# Nanobody design against a bacterial ABM domain-containing protein

Target, a bacterial ABM domain-containing protein: MILVSIKIDVRSAKQKELEQTLAALAGRVRKETGCISSAFYREVENENALCVLEEWATQTDLDAHLESDNFRVLRGAVKLLNGPAEMSFHSVSQTQGEEAVEAARERRASGR

Starting nanobody, numbered sequentially rather than by an antibody scheme: EVQLVESGGGLVQAGGSLRLSCVASGITVEDDQMAWYRQPPGNERDWVATIYGDVLLYADSVKGRFTVSRDNAKNTLYLQMNSLEPEDTATYYCWDVDAEIWGQGTLVTVSS

Modelled complex:
């Protein structure tokens, strides 16, 4: 699984335009082969920051997405806004749910 | 050299329709990411629609009423505007994202 993080620092005058583009793209990206999830968030403590988080099943699926018209449209919108964008790609070897919380408590209780 | 020329604006009653054209030279509309923007009187330019390949995106305020398309043989981008409202009154611009070129705009006035 590949986790993709795109942080975009956009001055307030342009932020609504980017949000509209992301919202319009959301349904299309979620239908792409291997897209597990795609969502965007506003950073509460930095109102000029938007974060896109995506989960992709395989590197092959992500590579196809990065060459897609959907991704090209996102890049075009970012370019027009003249805001910096920071992309990070994380290879995830393990995903845990809430059981990780109890496992941590058990490790501390046993001296692990 | 690179030029975008909008046309088709005019005065129309609410509920009416218009079709805007953007004729391009020096670029190929089929190959580039193209967009429509509008500038209401006394306001900033707002995004309206984007087309790239098979990606068609619309701002929420025009979704279902406006349709972007192109005629590659004529190197022309279109905006079909239906069910026009007074709030649609603006100068409409076509924008080539890749060449970073605006047209000069065409005025649309929607009377109540």
């Amino acid at each position: 699984m590949i986790l993709v993080s795109i942080k975009i620092d956009v001055r307030s005058a342009k932020q609504k335009e980017l949000e509209q583009t992301l919202a319009a793209l959301a349904g299309r990206v979620r239908k792409e082969t291997g897209c597990i999830s795609s969502a965007f968030y506003r950073e509460v403590e930095n109102e000029n920051a938007l974060c896109v988080l995506e989960e992709w099943a395989t590197q092959t699926d992500l590579d196809a997405h990065l060459e897609s018209d959907n991704f090209r449209v996102l890049r075009g919108a970012v370019k027009l806004l003249n805001g910096p964008a920071e992309m990070s790609f994380h290879s995830v070897s393990q995903t845990q749910g809430e059981e990780a919380v109890e496992a941590a408590r058990e490790r501390r209780a046993s001296g692990r | 050299e690179v030029q975008l020329v909008e046309s088709g604006g005019g005065l129309v009653q609410a509920g009416g329709s218009l079709r805007l054209s953007c004729v391009a030279s020096g670029i190929t509309v089929e190959d580039d990411q193209m967009a429509w923007y509008r500038q209401p009187p006394g306001n900033e330019r707002d995004w309206v629609a984007t087309i790239y390949g098979d990606v068609l995106l619309y701002a929420d305020s025009v979704k279902g009423r406006f349709t972007v398309s192109r005629d590659n043989a004529k190197n022309t981008l279109y905006l079909q505007m239906n069910s026009l409202e007074p709030e649609d009154t603006a100068t409409y611009y076509c924008w080539d994202v890749d060449a970073e070129i605006w047209g000069q705009g065409t005025l649309v006035t929607v009377s109540s």

All structures and effects on binding are a computational model's best guesses, and none was measured.

## CDR2 against the target's helices

In the first step, grafting L57→I onto the starting design greatly improved its predicted grip on the target. The leucine, in the binder's CDR2, had rested against target A24 and L25, whereas isoleucine lay against T21 and A24. Its branch close to the backbone may have suited these small helical residues better. Elsewhere, binder E44 gained a salt bridge to target R11, and binder D60 met target Q20 through packing and a backbone hydrogen bond. This design became the baseline.

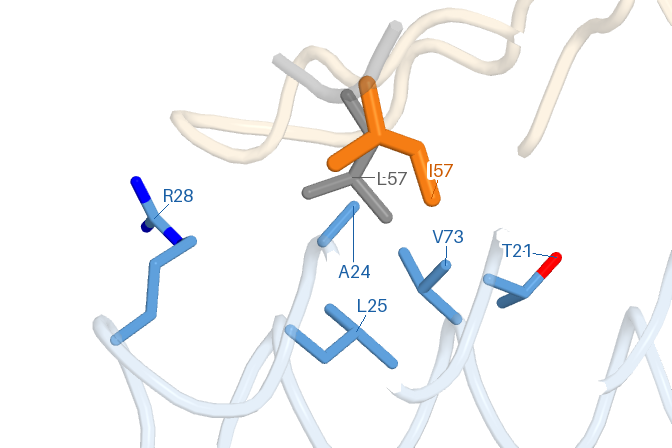
Close-up of L57→I with the old side chain in gray, the new one in orange, and target T21, A24, L25, R28 and V73 in blue. These views use one predicted model apiece and draw its polar contacts as dashes; a bond that most other predictions lack is treated as absent in the text.

What G53→L produced was weaker predicted binding. The binder's glycine had only grazed target D69, and leucine now pressed against it. The added contact probably cost more than it returned, since a hydrocarbon side chain can shield a carboxylate from water without offering it a polar partner. G53 was retained.

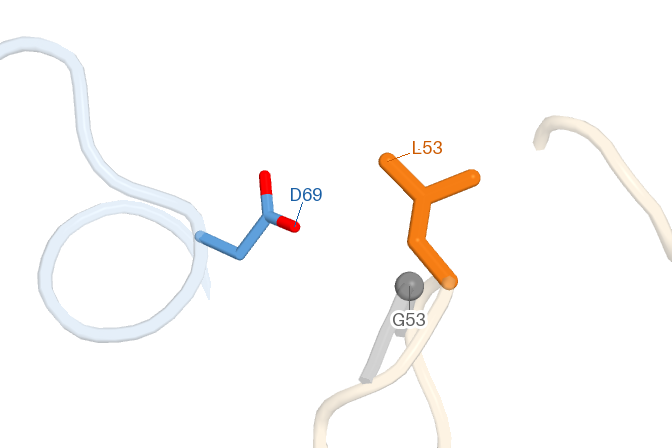
G53→L beside target D69.

The model said that I57→M severely weakened the interface. Isoleucine's fit against target T21 and A24 gave way to a complex with no reliable pose, so methionine's contacts could not be read. A longer, more flexible, unbranched chain may have been a poor match for that surface. The baseline kept I57.

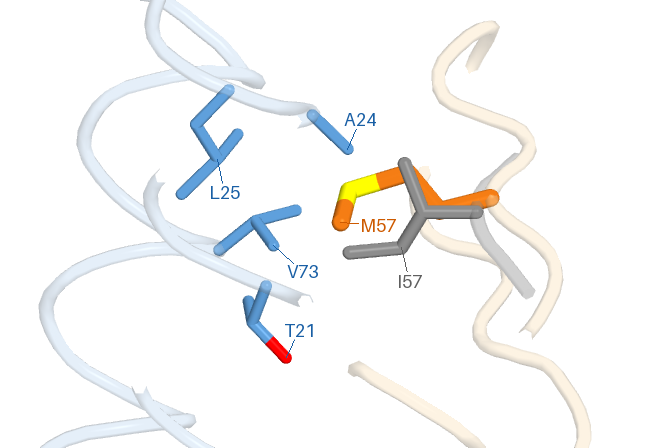
I57→M with target T21, A24, L25 and V73.

Grafting G53→R onto the baseline improved its predicted grip. Where glycine had hardly reached target D69, arginine lay against it and formed a salt bridge, plausibly supplying the polar partner that leucine could not. Binder Q33 also moved its hydrogen bond from the backbone of target R72 to that of V73, and binder V55 lost contact with target N70. R53 was carried forward.

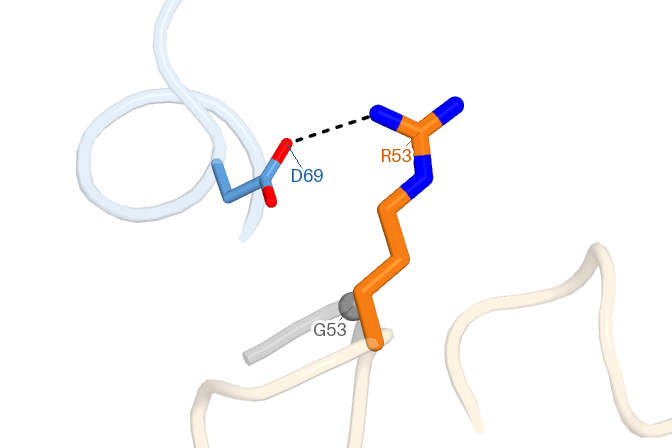
G53→R beside target D69.

V55→E produced much weaker predicted binding. The binder's valine had nestled among target R28, D69 and V73, and with glutamate the model could not settle on a pose. Although R28 offered an opposite charge, a carboxylate here would also have faced acidic D69 and nonpolar V73, which may explain the loss. V55 stayed.

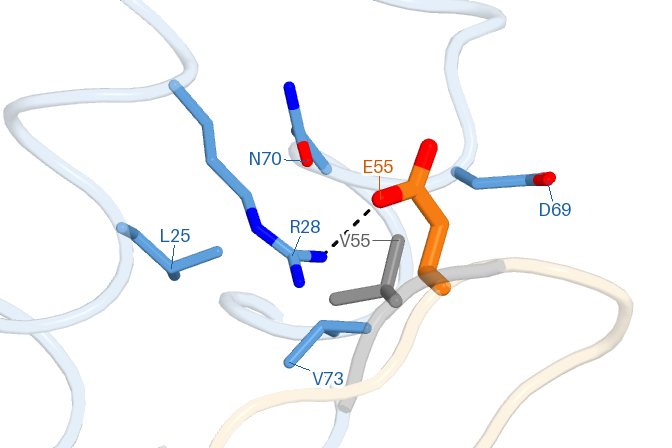
V55→E among target L25, R28, D69, N70 and V73.

According to the model, T50→N + R53→Y + V55→A badly weakened the interface, leaving no dependable pose. In the baseline, binder T50 had just brushed target V73, R53 had paired with D69, and V55 had sat among R28, D69 and V73. Losing the charge at 53 and the bulk at 55 were both plausible causes, but their effects could not be separated. None of the three substitutions was kept.

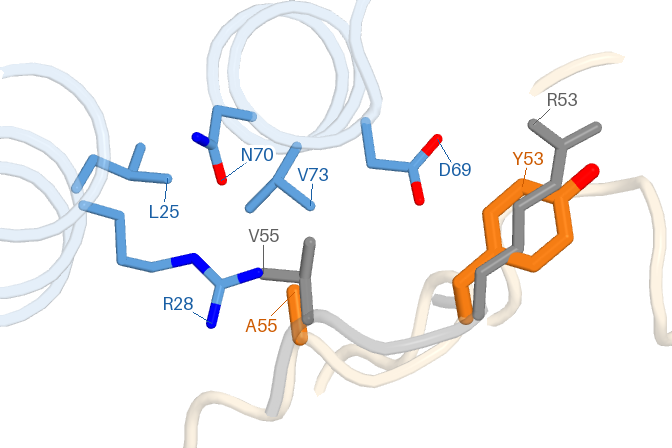
V55→A and R53→Y with target L25, R28, D69, N70 and V73.

## CDR3 and target R72

Grafting D98→Y onto the baseline loosened its predicted grip. The aspartate, in the binder's CDR3, had formed a salt bridge with target R72. Tyrosine packed against that arginine but could not balance its charge. The salt bridge from binder E44 to target R11 also disappeared, as did backbone hydrogen bonds from binder R45 to target K14 and from binder V97 to target K79. The substitution was dropped.

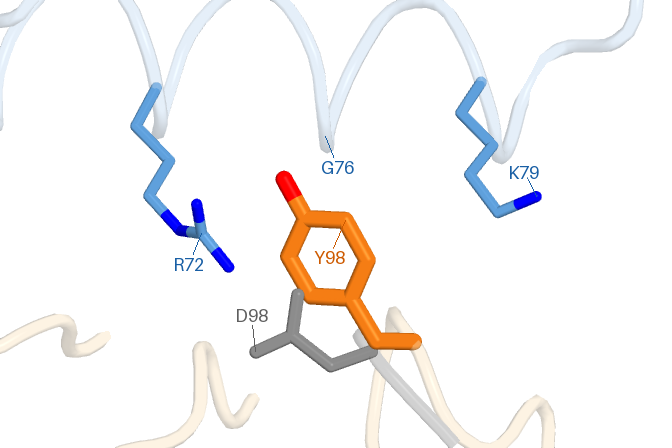
D98→Y with target R72, G76 and K79.

What D98→R produced was far weaker predicted binding. The salt bridge to target R72 was gone, and the new arginine only skimmed target K79. Binder D60 and V97 lost their backbone hydrogen bonds to target Q20 and K79, respectively. With the neutral replacement worse and the positive one much worse, this basic patch appeared to prefer an acid, and D98 remained.

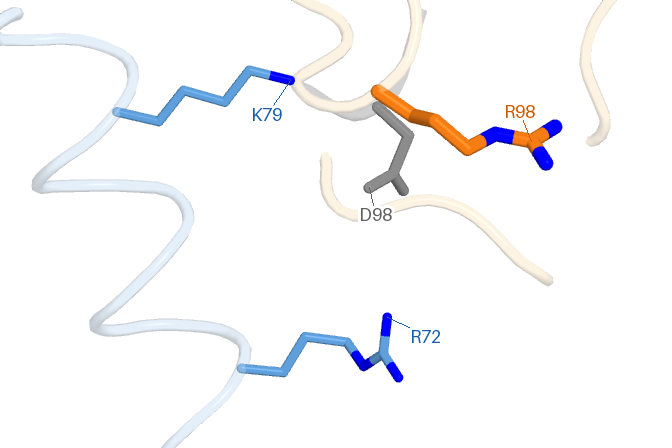
D98→R with target R72 and K79.

## CDR2 and its neighbors in CDR1 and CDR3

The model said that A59→G left the interface about as strong as before. Alanine and glycine at this CDR2 position both made only glancing contact with target Q20, so the methyl group seemed to contribute little. The baseline kept A59.

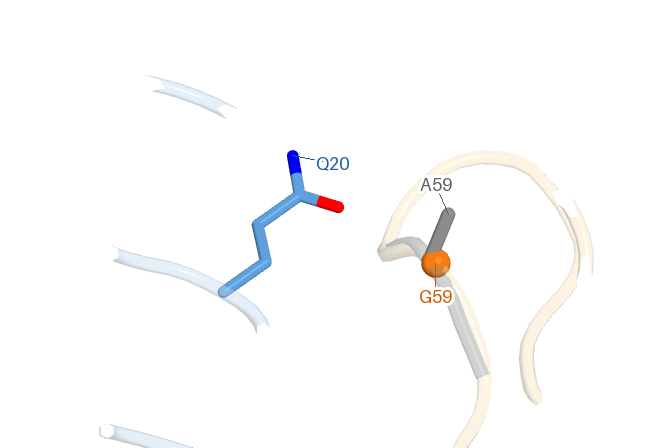
A59→G beside target Q20.

Adding Q33→D + R53→K + A59→I to the baseline sharply loosened its predicted grip, and no credible pose emerged. Q33, in the binder's CDR1, had lain against target V73 and hydrogen-bonded to its backbone, a role that a shorter, charged aspartate might not fill. Lysine preserved the charge that R53 had presented to target D69, while isoleucine added bulk near target Q20. Blame could not be assigned to any one substitution, and all were discarded.

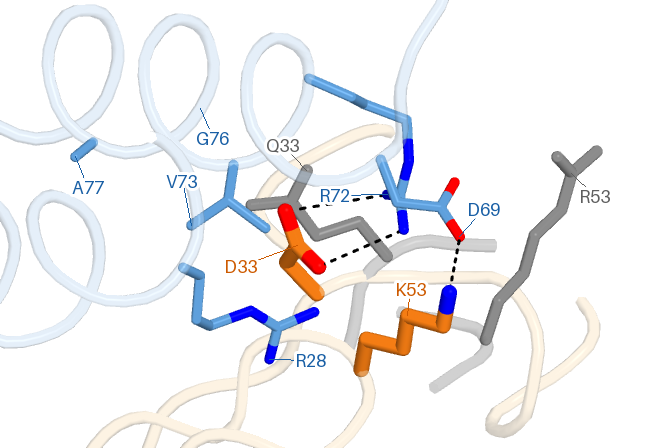
Q33→D and R53→K with target R28, D69, R72, V73, G76 and A77.

I57→T produced much weaker predicted binding. Threonine touched target A24 and L25, as the original leucine had, in place of isoleucine's T21 and A24. The hydrogen bond from binder Q33 also slipped from target V73 back to the R72 backbone. Threonine shares isoleucine's beta branch but is smaller and carries a hydroxyl, which suggested that branching alone was insufficient without a nonpolar surface. I57 was retained.

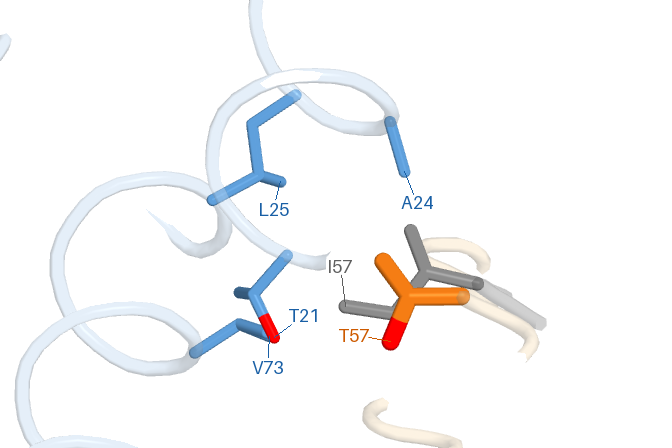
I57→T with target T21, A24, L25 and V73.

In the model, R53→N + V55→D + W95→Y greatly weakened the interface, and the binder could not be placed with confidence. Together these substitutions removed the charge facing target D69, put an acid where valine had met target R28, D69 and V73, and shrank the CDR3 ring that had rested on target L80. The acid at 55 was a reasonable suspect after V55→E, though this step did not isolate it. The baseline was unchanged.

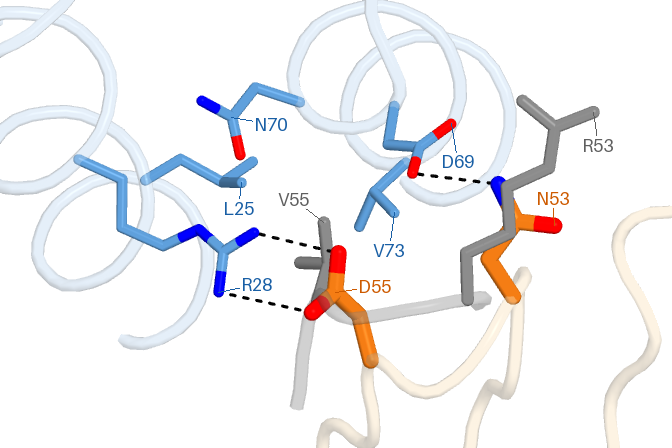
V55→D and R53→N with target L25, R28, D69, N70 and V73.

Grafting Q33→R + D54→E + A59→E onto the baseline greatly loosened its predicted grip, again without a trustworthy pose. Binder D54 and A59 had only light contact with target R28 and Q20, respectively, whereas Q33 had both packing and a hydrogen bond to lose at target V73. An arginine at 33 might also have been repelled by nearby target R72, but the individual effects remained unknown. The set was rejected.

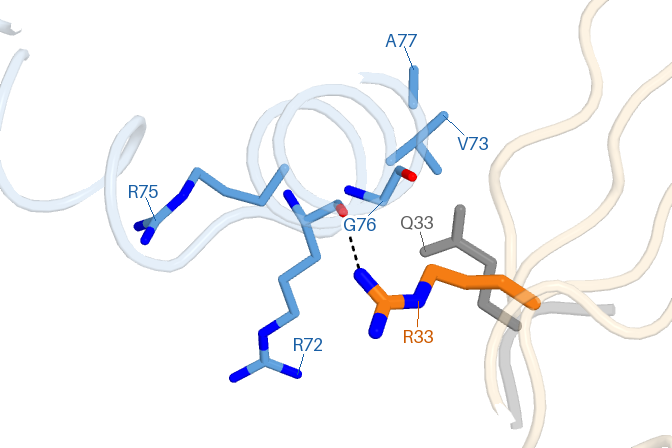
Q33→R with target R72, V73, R75, G76 and A77.

## CDR2 between target D69 and T21

What Y52→R + V55→I + I57→V produced was tighter predicted binding. Binder R52 kept the tyrosine's packing against target D69, R72 and V73, and traded a hydrogen bond to R72 for a salt bridge to D69, at the price of sitting near R72's positive charge. I55 added target N70 to the contacts valine had made, and V57 still met target T21 and A24.

Elsewhere, binder D46 gained a salt bridge to target K16. Binder R45 lost its backbone hydrogen bond to target K14, V97 came off target G76, and R53 stopped packing against D69 while keeping its salt bridge. Better charge pairing and fuller packing may both have helped, but the gain belonged to the three substitutions together, and all entered the baseline.

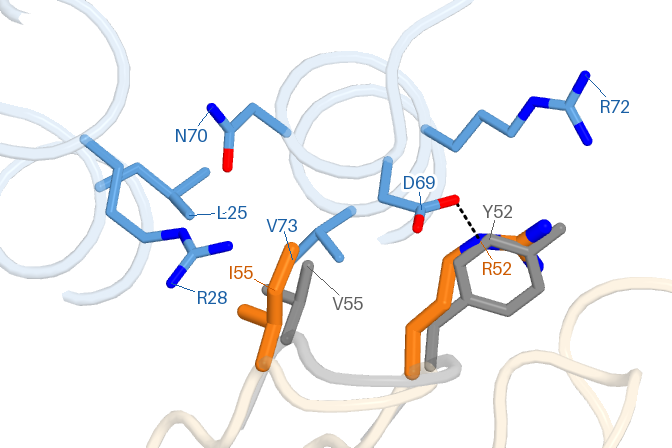
V55→I and Y52→R with target L25, R28, D69, N70, R72 and V73.

The model said that R53→D severely weakened the interface. A salt bridge to target D69 became a close approach between negative charges, making repulsion the likely cause. Binder D46 also lost its pairing with target K16, although binder V97 returned to target G76. R53 stayed.

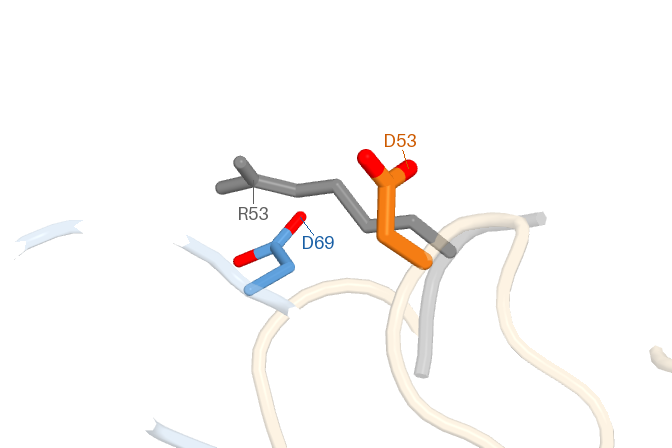
R53→D beside target D69.

Grafting I55→L onto the baseline loosened its predicted grip by a wide margin. Leucine kept target R28 and V73 but shifted toward L25, giving up D69 and N70. Binder V57 lost target T21, and the salt bridge from binder D46 to target K16 broke. Renewed contact between binder V97 and target G76, and relief of a like-charge approach between binder D54 and target D69, did not compensate. Because the two side chains are isomers, shape was the probable issue, and I55 was kept.

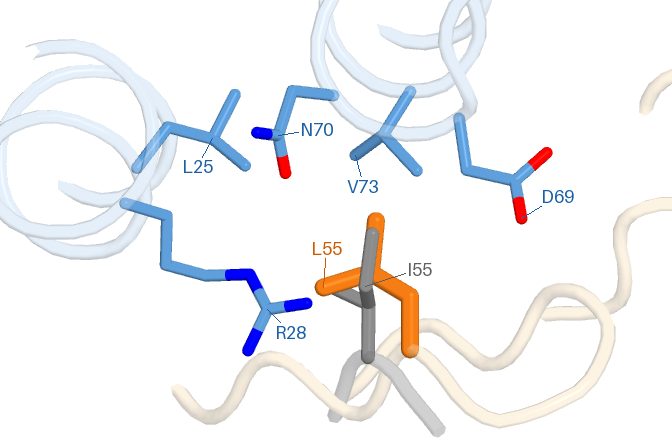
I55→L among target L25, R28, D69, N70 and V73.

T50→V + R52→E + E100→Q produced far weaker predicted binding and no convincing pose. Binder T50 had only grazed target E17 and V73, but R52 and E100 had formed salt bridges with target D69 and K79, respectively. Reversing one charge and neutralizing the other offered a plausible explanation, though neither was tested alone. None was adopted.

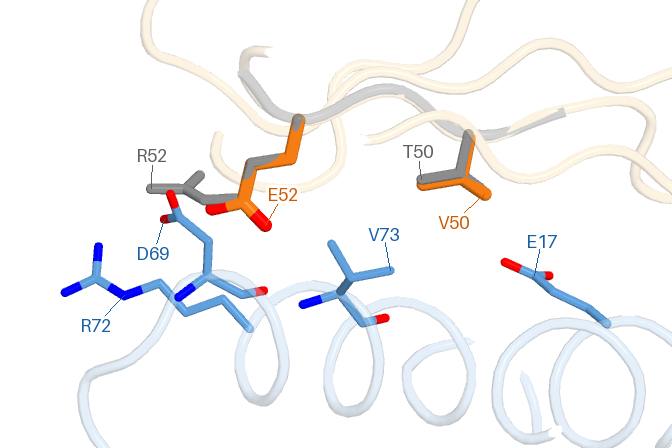
R52→E and T50→V, laid onto the earlier design's pose, with target E17, D69, R72 and V73.

By the model's account, R53→K + V57→N + A59→N greatly weakened the interface, leaving the binder's placement uncertain. Lysine retained a positive charge to offer target D69, and binder A59 had been in only marginal contact with target K16 and Q20. Replacing the valine against target T21 and A24 with a polar residue recalled I57→T, but could not be singled out as the cause. The baseline stood.

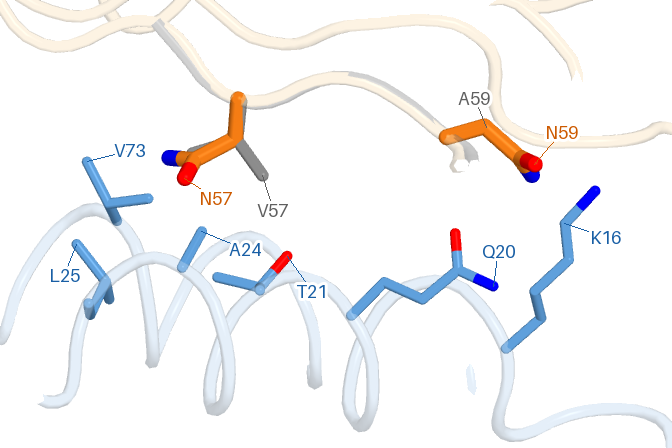
V57→N and A59→N, laid onto the earlier design's pose, with target K16, Q20, T21, A24, L25 and V73.

Grafting R53→N onto the baseline left its predicted grip essentially unchanged. Asparagine replaced the salt bridge to target D69 with a hydrogen bond. With binder R52 already pairing with that aspartate, a neutral hydrogen-bond donor at 53 was apparently enough. The baseline kept R53.

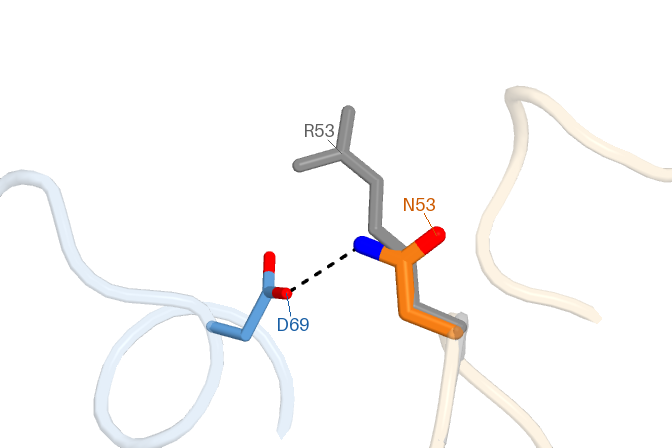
R53→N beside target D69.

## What the target wants from a binder

The best design overall carried Y52→R + G53→R + V55→I + L57→V relative to the start. It had a confidently modeled interface and much stronger predicted binding than the starting nanobody.

Final design: EVQLVESGGGLVQAGGSLRLSCVASGITVEDDQMAWYRQPPGNERDWVATIRRDILVYADSVKGRFTVSRDNAKNTLYLQMNSLEPEDTATYYCWDVDAEIWGQGTLVTVSS

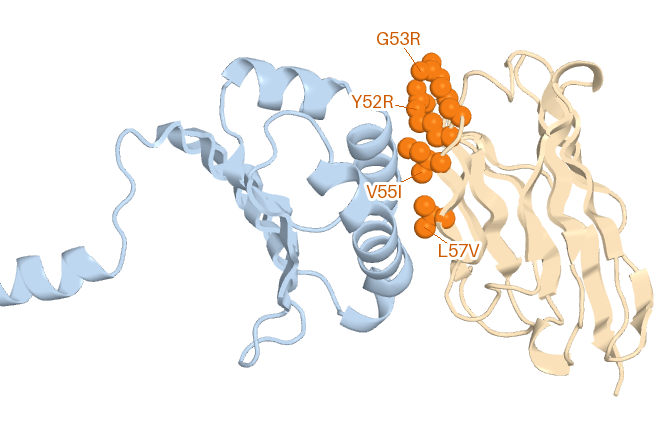
The whole final complex, with the target in pale blue, the binder in pale orange and the side chains that differ from the start as orange spheres.

The predictions favored nonpolar, beta-branched side chains at binder positions 55 and 57. Isoleucine or valine served at 55, among target R28, D69 and V73, and at 57, against target T21 and A24. Leucine did much worse than isoleucine at both, and the results also argued against glutamate at 55 and methionine or threonine at 57.

Facing target D69, the predictions favored a positive charge or hydrogen-bond donor at binder position 53: arginine, or equally asparagine once R52 was present. Leucine and especially aspartate were choices to avoid. R52 itself was supported only as part of a combination. Toward target R72 and K79, an acidic CDR3 was preferred. D98 outperformed tyrosine and arginine, although its salt bridge was not among the final design's main contacts, while E100 stayed paired with K79.

The remaining modeled contacts are sensible to preserve, though none was tested by a single substitution. Binder Q33 hydrogen-bonded to the backbone of target V73, and binder Y37, W95 and W102 gathered aromatic rings around target L80. Binder Y37, W47 and D60 engaged target E17 and Q20, while the binder's acidic E44, D46 and D54 paired with target R11, K16 and R28, respectively. Binder position 59 tolerated glycine, but every larger residue there came with other substitutions, so its preferences remained open.